# Substitutions in an antibody Fv directed at a Tetrasphaera DUF2505 domain-containing protein

Target, the DUF2505 domain-containing protein from Tetrasphaera: MRITESADLAGTPDEVFALRATEAFQDEKCLRTSPREHTVAVDEQGERTILRTTRAMPTHNLPDAARSMVGDELILDEVQDWGPPAADGSRRAQVTIKVHGAPISLAGTLKVYPTADGSHQALEADLKAKVPFIGGKIEKAAAPAISHGFDLEAEIINDWLAAGR

Starting Fv: VH: QVQLVQSGAEVKKPGASVKVSCKAFGYTFTDHIIHWVRQAPGQGLEWVGWIYIGDGDTNYAQKFQGRVTMTRDTSISTAYMELSRLRSDDTAVYYCARSFFLLSRVDIWGQGTMVTVSS VL: DIQMTQSPSSVSASVGDRVTIACRASESIRIDVNWYQQRPGKAPQLLIYAASFLQSGVPSRFSGSGSGTDFTLTINSLQPEDFATYYCQQNYDLPLTFGGGTKLEIK

Co-folded model of the target and the binder:
């Protein structure tokens, strides 16, 4: 299933990246989803910056089909592999999200490019649930969660920009 | 603009049923959970249950199990709560409220529907 | 079920005052606490989620803190529109449960 999302950000691509590529930001991103446990890492590898988060989410707000698949905890691994600024001032990351113990994953690109009033963030990704007969149904149930996660991250970026962080 | 608009006040006798509606505007209805929460006059808030609009799955507080049914009609972006075998202590304002996936954040509330149960 | 105990049950204060409202969970709920404002005759409105994060559009004079079992809502420099009832709520486990409320009245 193809996922596309966009949001306007109140800072330049460089300002947005400076906020996002911190343990403090990634920690807040996780905490705002009320995980049972989480970890964050920011790894610099040459000109690339790798943002890693793991969240153990409670399953009481999941539909029965999804809860049967993941059990008592939904464990999400997210990786954002950010490159250096492009010539036009934009930045982009390869993004993956994987669910532990389930054949459910998202892979795609997150791009932030300059605008007159700040920047514009866009996600283009493919959501795959490799489960015979019901994979498409699982993708449709999971897609709103992916979109909400994107919107939440954009919200946090704009909150930090407004607060001067 | 995102909002939830509920049906009007109801007066019922003990033993009857009531069905409250909650119409969603300004967002993708099928992407969210709708909670139902009630408030007896002069009292605090009590969670009744939730419905996931996407597939119609429900979860009810044990206290209401067997008496409450939550449904939705996605063609008109409307959620419903039906409470049966009413008694006087079911007199309350009933709210619908929206939450996001996997979050504790219940961000948009309907205006409330007063249900009065009296003989 | 997780019990949420809220104190005080009521408080009188003046415009410009600082007010702190406490909420205690019967077991650890990490940071899975919301705070709501309810004006008389109105629906609850979300102020704070995940113990300390302001909902969009909420004035910065509101703040939340705490983790585990002990949580606080603080209102700095009270405004006339802040006189309402405040509720904490846990979303750590079902059923969702609310504190008994704190009525904030103008002095």

The site includes target residues Glu28 and Leu31 to Arg36, a largely loop segment between Met57 and Asp64, the strand residue Leu74, and a helical surface between Lys137 and Glu155. Binder residues carry the prefix H: (heavy chain) or L: (light chain), and target residues carry none. Numbering is sequential along each chain and follows no antibody scheme.

All structures are computed, and every binding outcome comes from a predicted score for the interface, not from measurement. Each design is made from, and compared with, the best design so far.

## Design 1: H:p.Leu102Phe and L:p.Ile31Lys

The modelled interaction is essentially unchanged. In CDR-H3, H:Leu102 rests against Leu62 and Leu74, whereas the larger phenylalanine meets Met57 and Ala145. In CDR-L1, H:Ile31 packs against Leu31, which lysine only grazes. Elsewhere, H:Trp50 gains a hydrogen bond to Asn61 and H:Asp57 loses its packing with Pro63. These gains and losses may offset one another, and the starting design is retained.

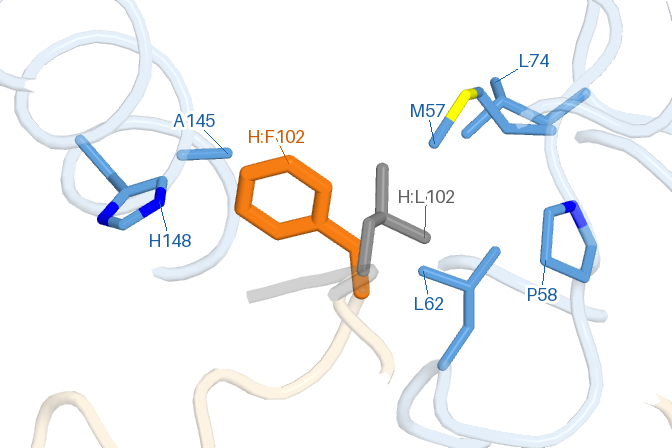
H:p.Leu102Phe is shown with the old side chain in gray, the new one in orange, and target residues including Met57, Leu62, Leu74 and Ala145 in blue. Throughout, dashed lines are the polar contacts of just the one model drawn; the description keeps to bonds found in a majority of the models.

## Design 2: H:p.Phe100Leu

The modelled interaction gets stronger. Both side chains at this CDR-H3 position lie against His148 on the target helix, so that contact does not require an aromatic ring. L:Asp32 also gains a hydrogen bond to Ser34, which suggests that the smaller leucine lets the Fv settle a little differently. This becomes the best design so far.

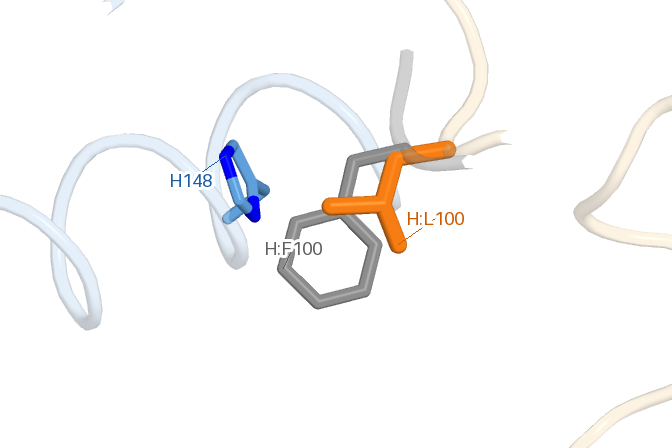
H:p.Phe100Leu is shown beside target His148.

## Design 3: H:p.Leu100Tyr, L:p.Asp32Asn and L:p.Asn91Ser

This design is inferior by the score. H:Tyr100 keeps the contact with His148, and L:Ser91 in CDR-L3 keeps a backbone hydrogen bond to His60. In CDR-L1, L:Asn32 still touches Ser34 but lacks the hydrogen bond made by aspartate, whose charged carboxylate is the better acceptor. That loss may outweigh new hydrogen bonds from H:Trp50 to the His60 backbone and from the H:Leu103 backbone to Asn61, although no single substitution can be blamed. None is carried forward.

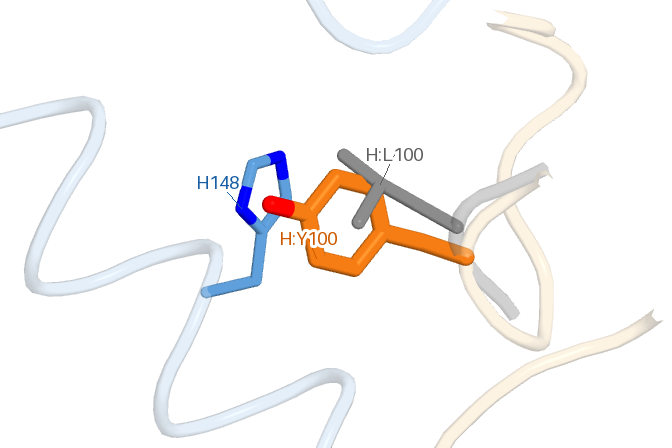
H:p.Leu100Tyr is shown with target His148.

## Design 4: H:p.Arg105Leu and L:p.Asn91Thr

With this pair, the modelled interaction gets weaker. H:Arg105 in CDR-H3 only brushes His148 and Leu152, and leucine likewise skims His148. L:Thr91 lacks the backbone hydrogen bond that asparagine makes to His60, and the bond between L:Asp32 and Ser34 also disappears. The branched threonine may shift its loop, but removing the arginine charge could also contribute. Both substitutions are dropped.

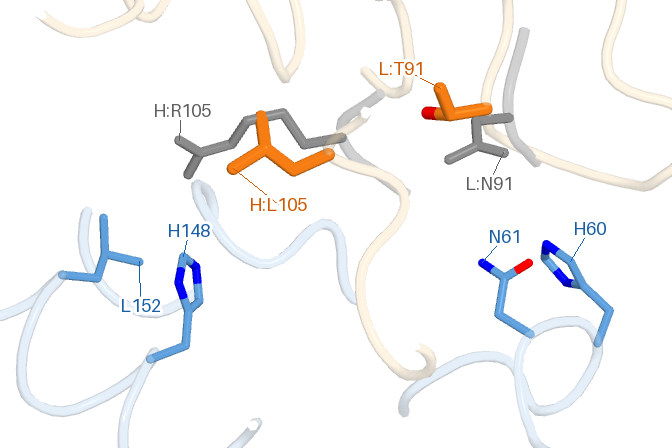
L:p.Asn91Thr and H:p.Arg105Leu are shown with target His60, Asn61, His148 and Leu152.

## Design 5: H:p.Leu102Glu and L:p.Asp93Gly

The modelled interaction gets much weaker. In the best design so far, H:Leu102 sits against Leu74 and Ala145, while L:Asp93 in CDR-L3 hardly reaches His60. The variant cannot be placed reliably on the target, so its contacts are unknown. A carboxylate would be costly to bury on this nonpolar patch, and glycine could loosen CDR-L3; either might contribute. The pair is discarded.

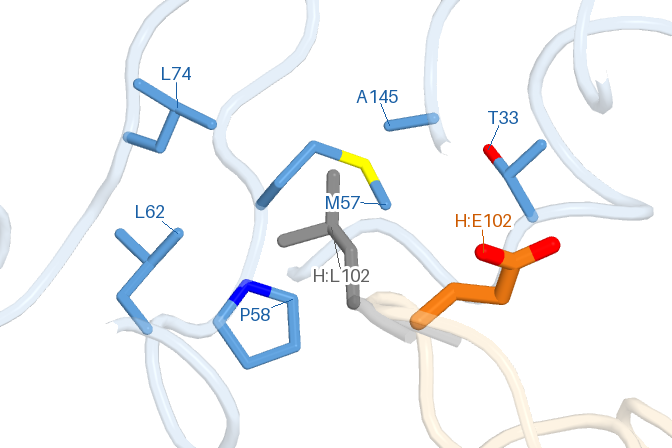
H:p.Leu102Glu is shown with target residues including Met57, Leu62, Leu74 and Ala145.

## Design 6: L:p.Asn91Ser

By the score, this design is about level with the best design so far. The hydrogen bond to His60 comes from the binder's backbone and survives the shorter side chain. Neighbouring L:Tyr92 adds a backbone hydrogen bond to His60 without evident benefit. The substitution is not adopted here.

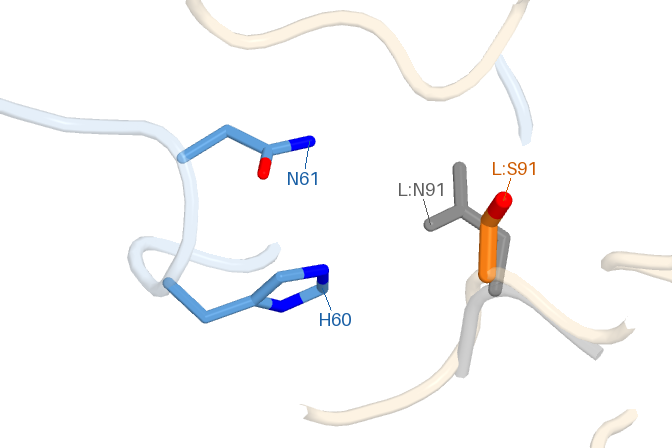
L:p.Asn91Ser is shown beside target His60 and Asn61.

## Design 7: H:p.Ile33Thr, H:p.Val106Ser and L:p.Asn91Ser

The combination is superior by the score. In CDR-H1, H:Thr33 gives up the packing of isoleucine against Asn61. Neither H:Val106 nor H:Ser106 in CDR-H3 contacts the target consistently, and L:Ser91 now only grazes His60, without the earlier backbone hydrogen bond.

The gains lie elsewhere: the H:Leu102 backbone hydrogen-bonds to Asn61, and H:Arg105 to the Arg32 backbone. Meanwhile, H:Asp57 loses its packing against Asp64, and L:Asp32 its bond to Ser34. Because L:p.Asn91Ser alone is neutral, one or both heavy-chain substitutions probably contribute, perhaps by letting CDR-H3 reposition. All three are carried forward.

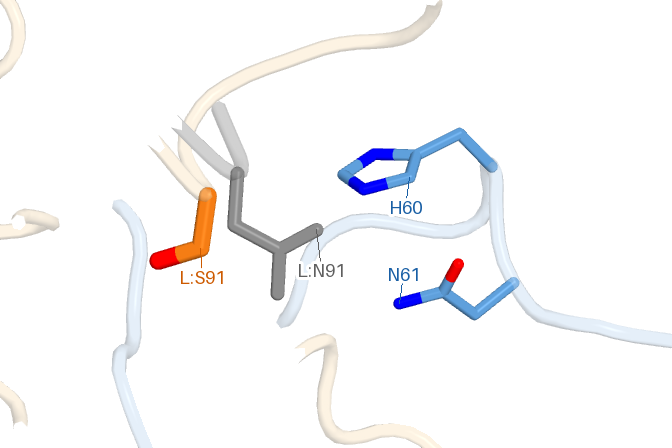
L:p.Asn91Ser is shown in this design with target His60 and Asn61.

## Design 8: L:p.Tyr92Asp

This design is far inferior by the score. L:Tyr92 in CDR-L3 lies against Arg36 and hydrogen-bonds to it through its own backbone, whereas the variant has no dependable bound arrangement. Although aspartate could in principle pair with arginine, its charge apparently cannot replace the broad surface of the ring. Tyrosine is retained.

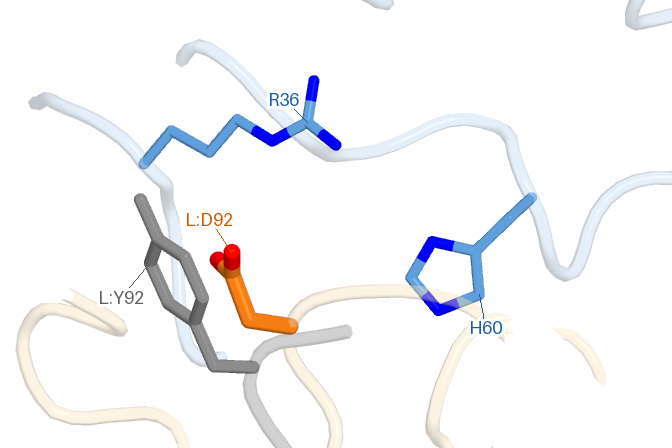
L:p.Tyr92Asp is shown with target Arg36 and His60.

## Design 9: L:p.Tyr92Asn

Here too the modelled interaction gets much weaker. The position of the Fv is uncertain, so nothing can be identified in place of the tyrosine's contacts with Arg36. Asparagine is neutral and about the size of aspartate, which points to loss of the large aromatic side chain, more than added charge, as the shared cause. The substitution is rejected.

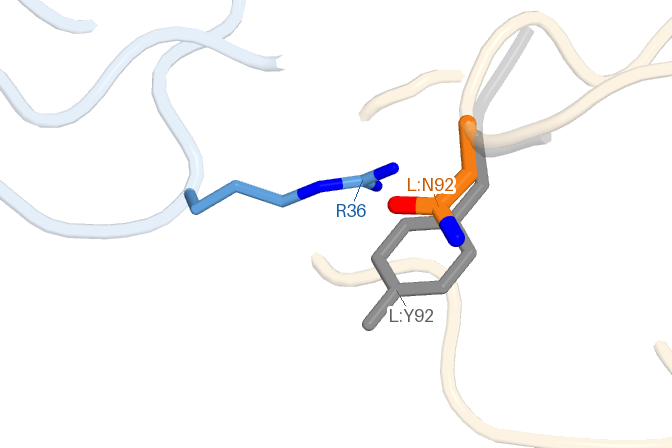
L:p.Tyr92Asn is overlaid on the earlier design's pose beside target Arg36.

## Design 10: L:p.Phe53Glu

The result is a far weaker modelled interaction. L:Phe53 in CDR-L2 covers Glu28, Leu31 and Arg32 along one helix face, and no trustworthy complex emerges with glutamate. The substitution removes a flat nonpolar surface and could bring a negative charge close to Glu28, costs that any attraction to Arg32 seemingly fails to repay. Phenylalanine stays.

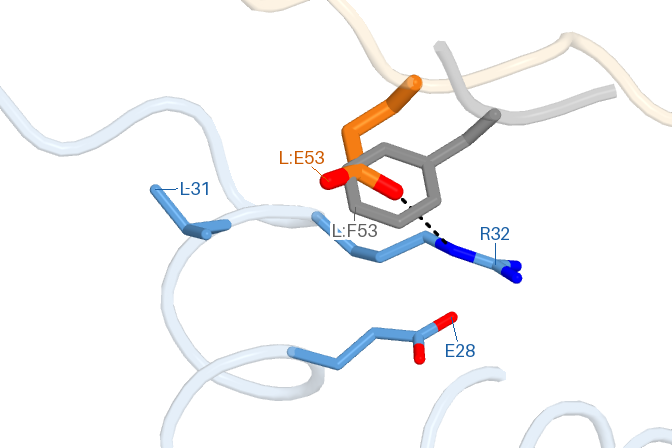
L:p.Phe53Glu is shown with target Glu28, Leu31 and Arg32.

## Design 11: H:p.Leu100Tyr and H:p.Phe101Val

Together, these make the modelled interaction stronger. H:Tyr100 meets His148, as leucine does. H:Phe101 lies against Leu62 and Pro63, whereas valine only skims them and Asn61. Packing nevertheless spreads elsewhere: H:Tyr52 reaches Ala141, H:Asp57 reaches Asp64, and H:Leu102 reaches Leu74 while losing its backbone bond to Asn61.

Less bulk at H:101 may allow nearby residues to seat more closely, but neither substitution is tested alone. H:Tyr100 also occurs in the inferior Design 3, so it does not by itself ensure a gain. Both substitutions are carried forward.

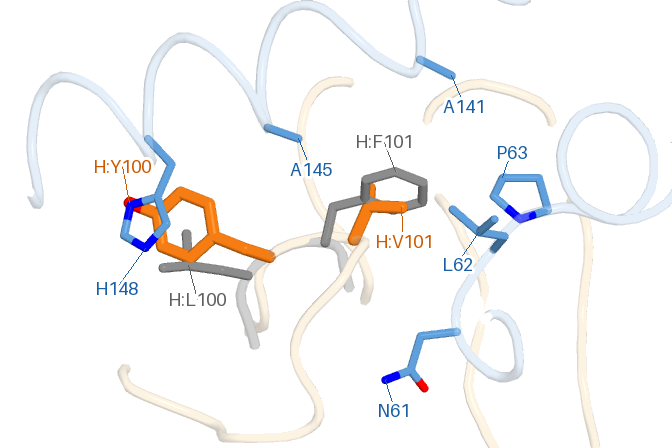
H:p.Phe101Val and H:p.Leu100Tyr are shown with target Asn61, Leu62, Pro63, Ala141, Ala145 and His148.

## Design 12: H:p.Tyr52Phe and H:p.Tyr100Asn

By the score, this pair is inferior. H:Phe52 in CDR-H2 preserves the tyrosine's contacts with Pro63 and Ala141, and H:Asn100 still meets His148. H:Val101 gains contact with Ala145, while H:Leu102 regains its backbone bond to Asn61 but leaves Leu74. The lost Leu74 packing, the missing hydroxyl at H:52 or the smaller polar residue at H:100 could each matter. Neither substitution is kept.

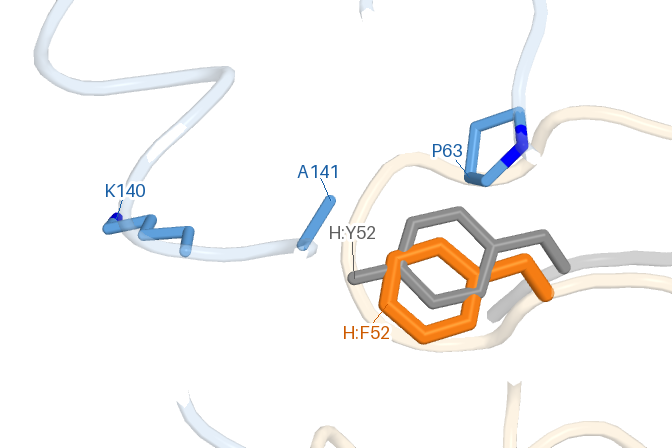
H:p.Tyr52Phe is shown with target Pro63, Lys140 and Ala141.

## Design 13: H:p.Tyr100His, H:p.Leu102Phe and L:p.Asp93Gln

The modelled interaction gets weaker. H:His100 keeps the packing against His148 and adds a hydrogen bond to it. H:Phe102 retains Leu62 and Leu74, adding Ala145 and a backbone bond to Asn61. L:Gln93, like aspartate, scarcely reaches His60. Apart from H:Tyr52 leaving Ala141, the contacts offer little explanation for the decline. The design is set aside.

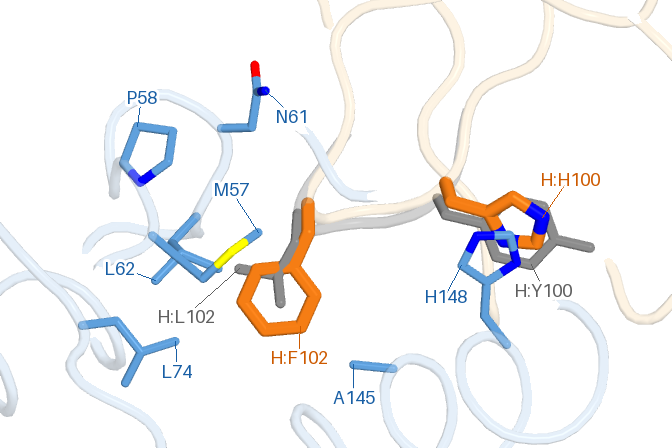
H:p.Leu102Phe and H:p.Tyr100His are shown with target residues including Asn61, Leu62, Leu74, Ala145 and His148.

## Design 14: H:p.Asp31Asn, H:p.Tyr100Arg and H:p.Ser104Arg

This combination is far inferior by the score. Beforehand, H:Asp31 in CDR-H1 rests on Pro144, H:Tyr100 lies against His148, and H:Ser104 hydrogen-bonds to Asn61. Afterwards, the binding geometry is unresolved. Two long, positively charged side chains in CDR-H3 may crowd the interface or repel each other and H:Arg105, though the three effects cannot be separated. None is retained.

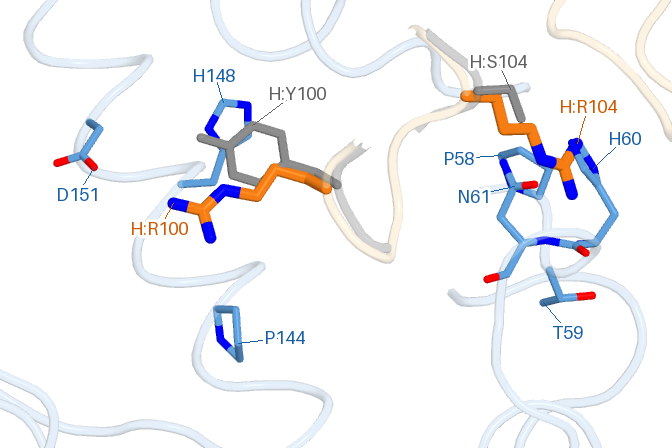
H:p.Tyr100Arg and H:p.Ser104Arg are overlaid on the earlier design's pose with target residues including His60, Asn61, Pro144, His148 and Asp151.

## Final design and preferences of the target

Design 11 is the best overall, with a confidently predicted interface and a modelled interaction far stronger than at the start. It carries H:p.Ile33Thr, H:p.Phe100Tyr, H:p.Phe101Val, H:p.Val106Ser and L:p.Asn91Ser.

Final Fv: VH: QVQLVQSGAEVKKPGASVKVSCKAFGYTFTDHTIHWVRQAPGQGLEWVGWIYIGDGDTNYAQKFQGRVTMTRDTSISTAYMELSRLRSDDTAVYYCARSYVLLSRSDIWGQGTMVTVSS VL: DIQMTQSPSSVSASVGDRVTIACRASESIRIDVNWYQQRPGKAPQLLIYAASFLQSGVPSRFSGSGSGTDFTLTINSLQPEDFATYYCQQSYDLPLTFGGGTKLEIK

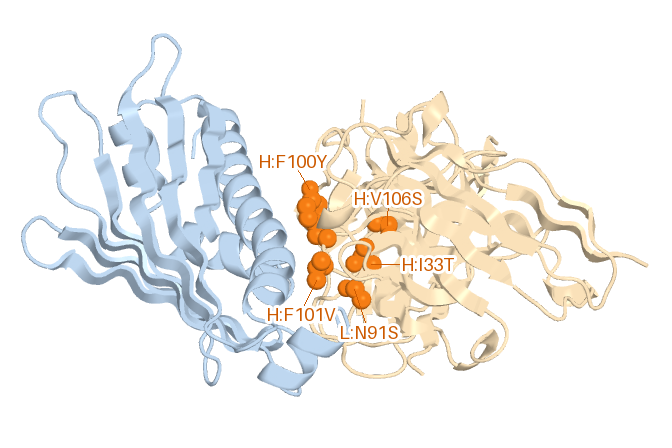
The final complex is shown with the target in pale blue, the binder in pale orange, and side chains that differ from the start as orange spheres.

The predictions favor aromatic residues at L:53, against Glu28, Leu31 and Arg32, and at L:92, against Arg36. They favor a hydrophobic residue at H:102 for Leu62 and Leu74, where designs with phenylalanine show no advantage over leucine. Opposite His148, leucine or tyrosine at H:100 appears in the improved designs. Smaller residues at H:33, H:101, H:106 and L:91 are supported only in the combinations tested.

Around these positions, the favored model packs H:Tyr52 against Pro63 and Ala141, and H:Trp50 against Asn61. Salt bridges join H:Asp55 to Lys137 and L:Asp32 to Arg36, while hydrogen bonds link H:Ser104 to Asn61 and both L:Tyr49 and H:Arg105 to Arg32.

The predictions disfavor glutamate at L:53 and short polar residues at L:92. With less certainty, because other substitutions accompany them, they also disfavor an acid at H:102 and additional arginines in CDR-H3.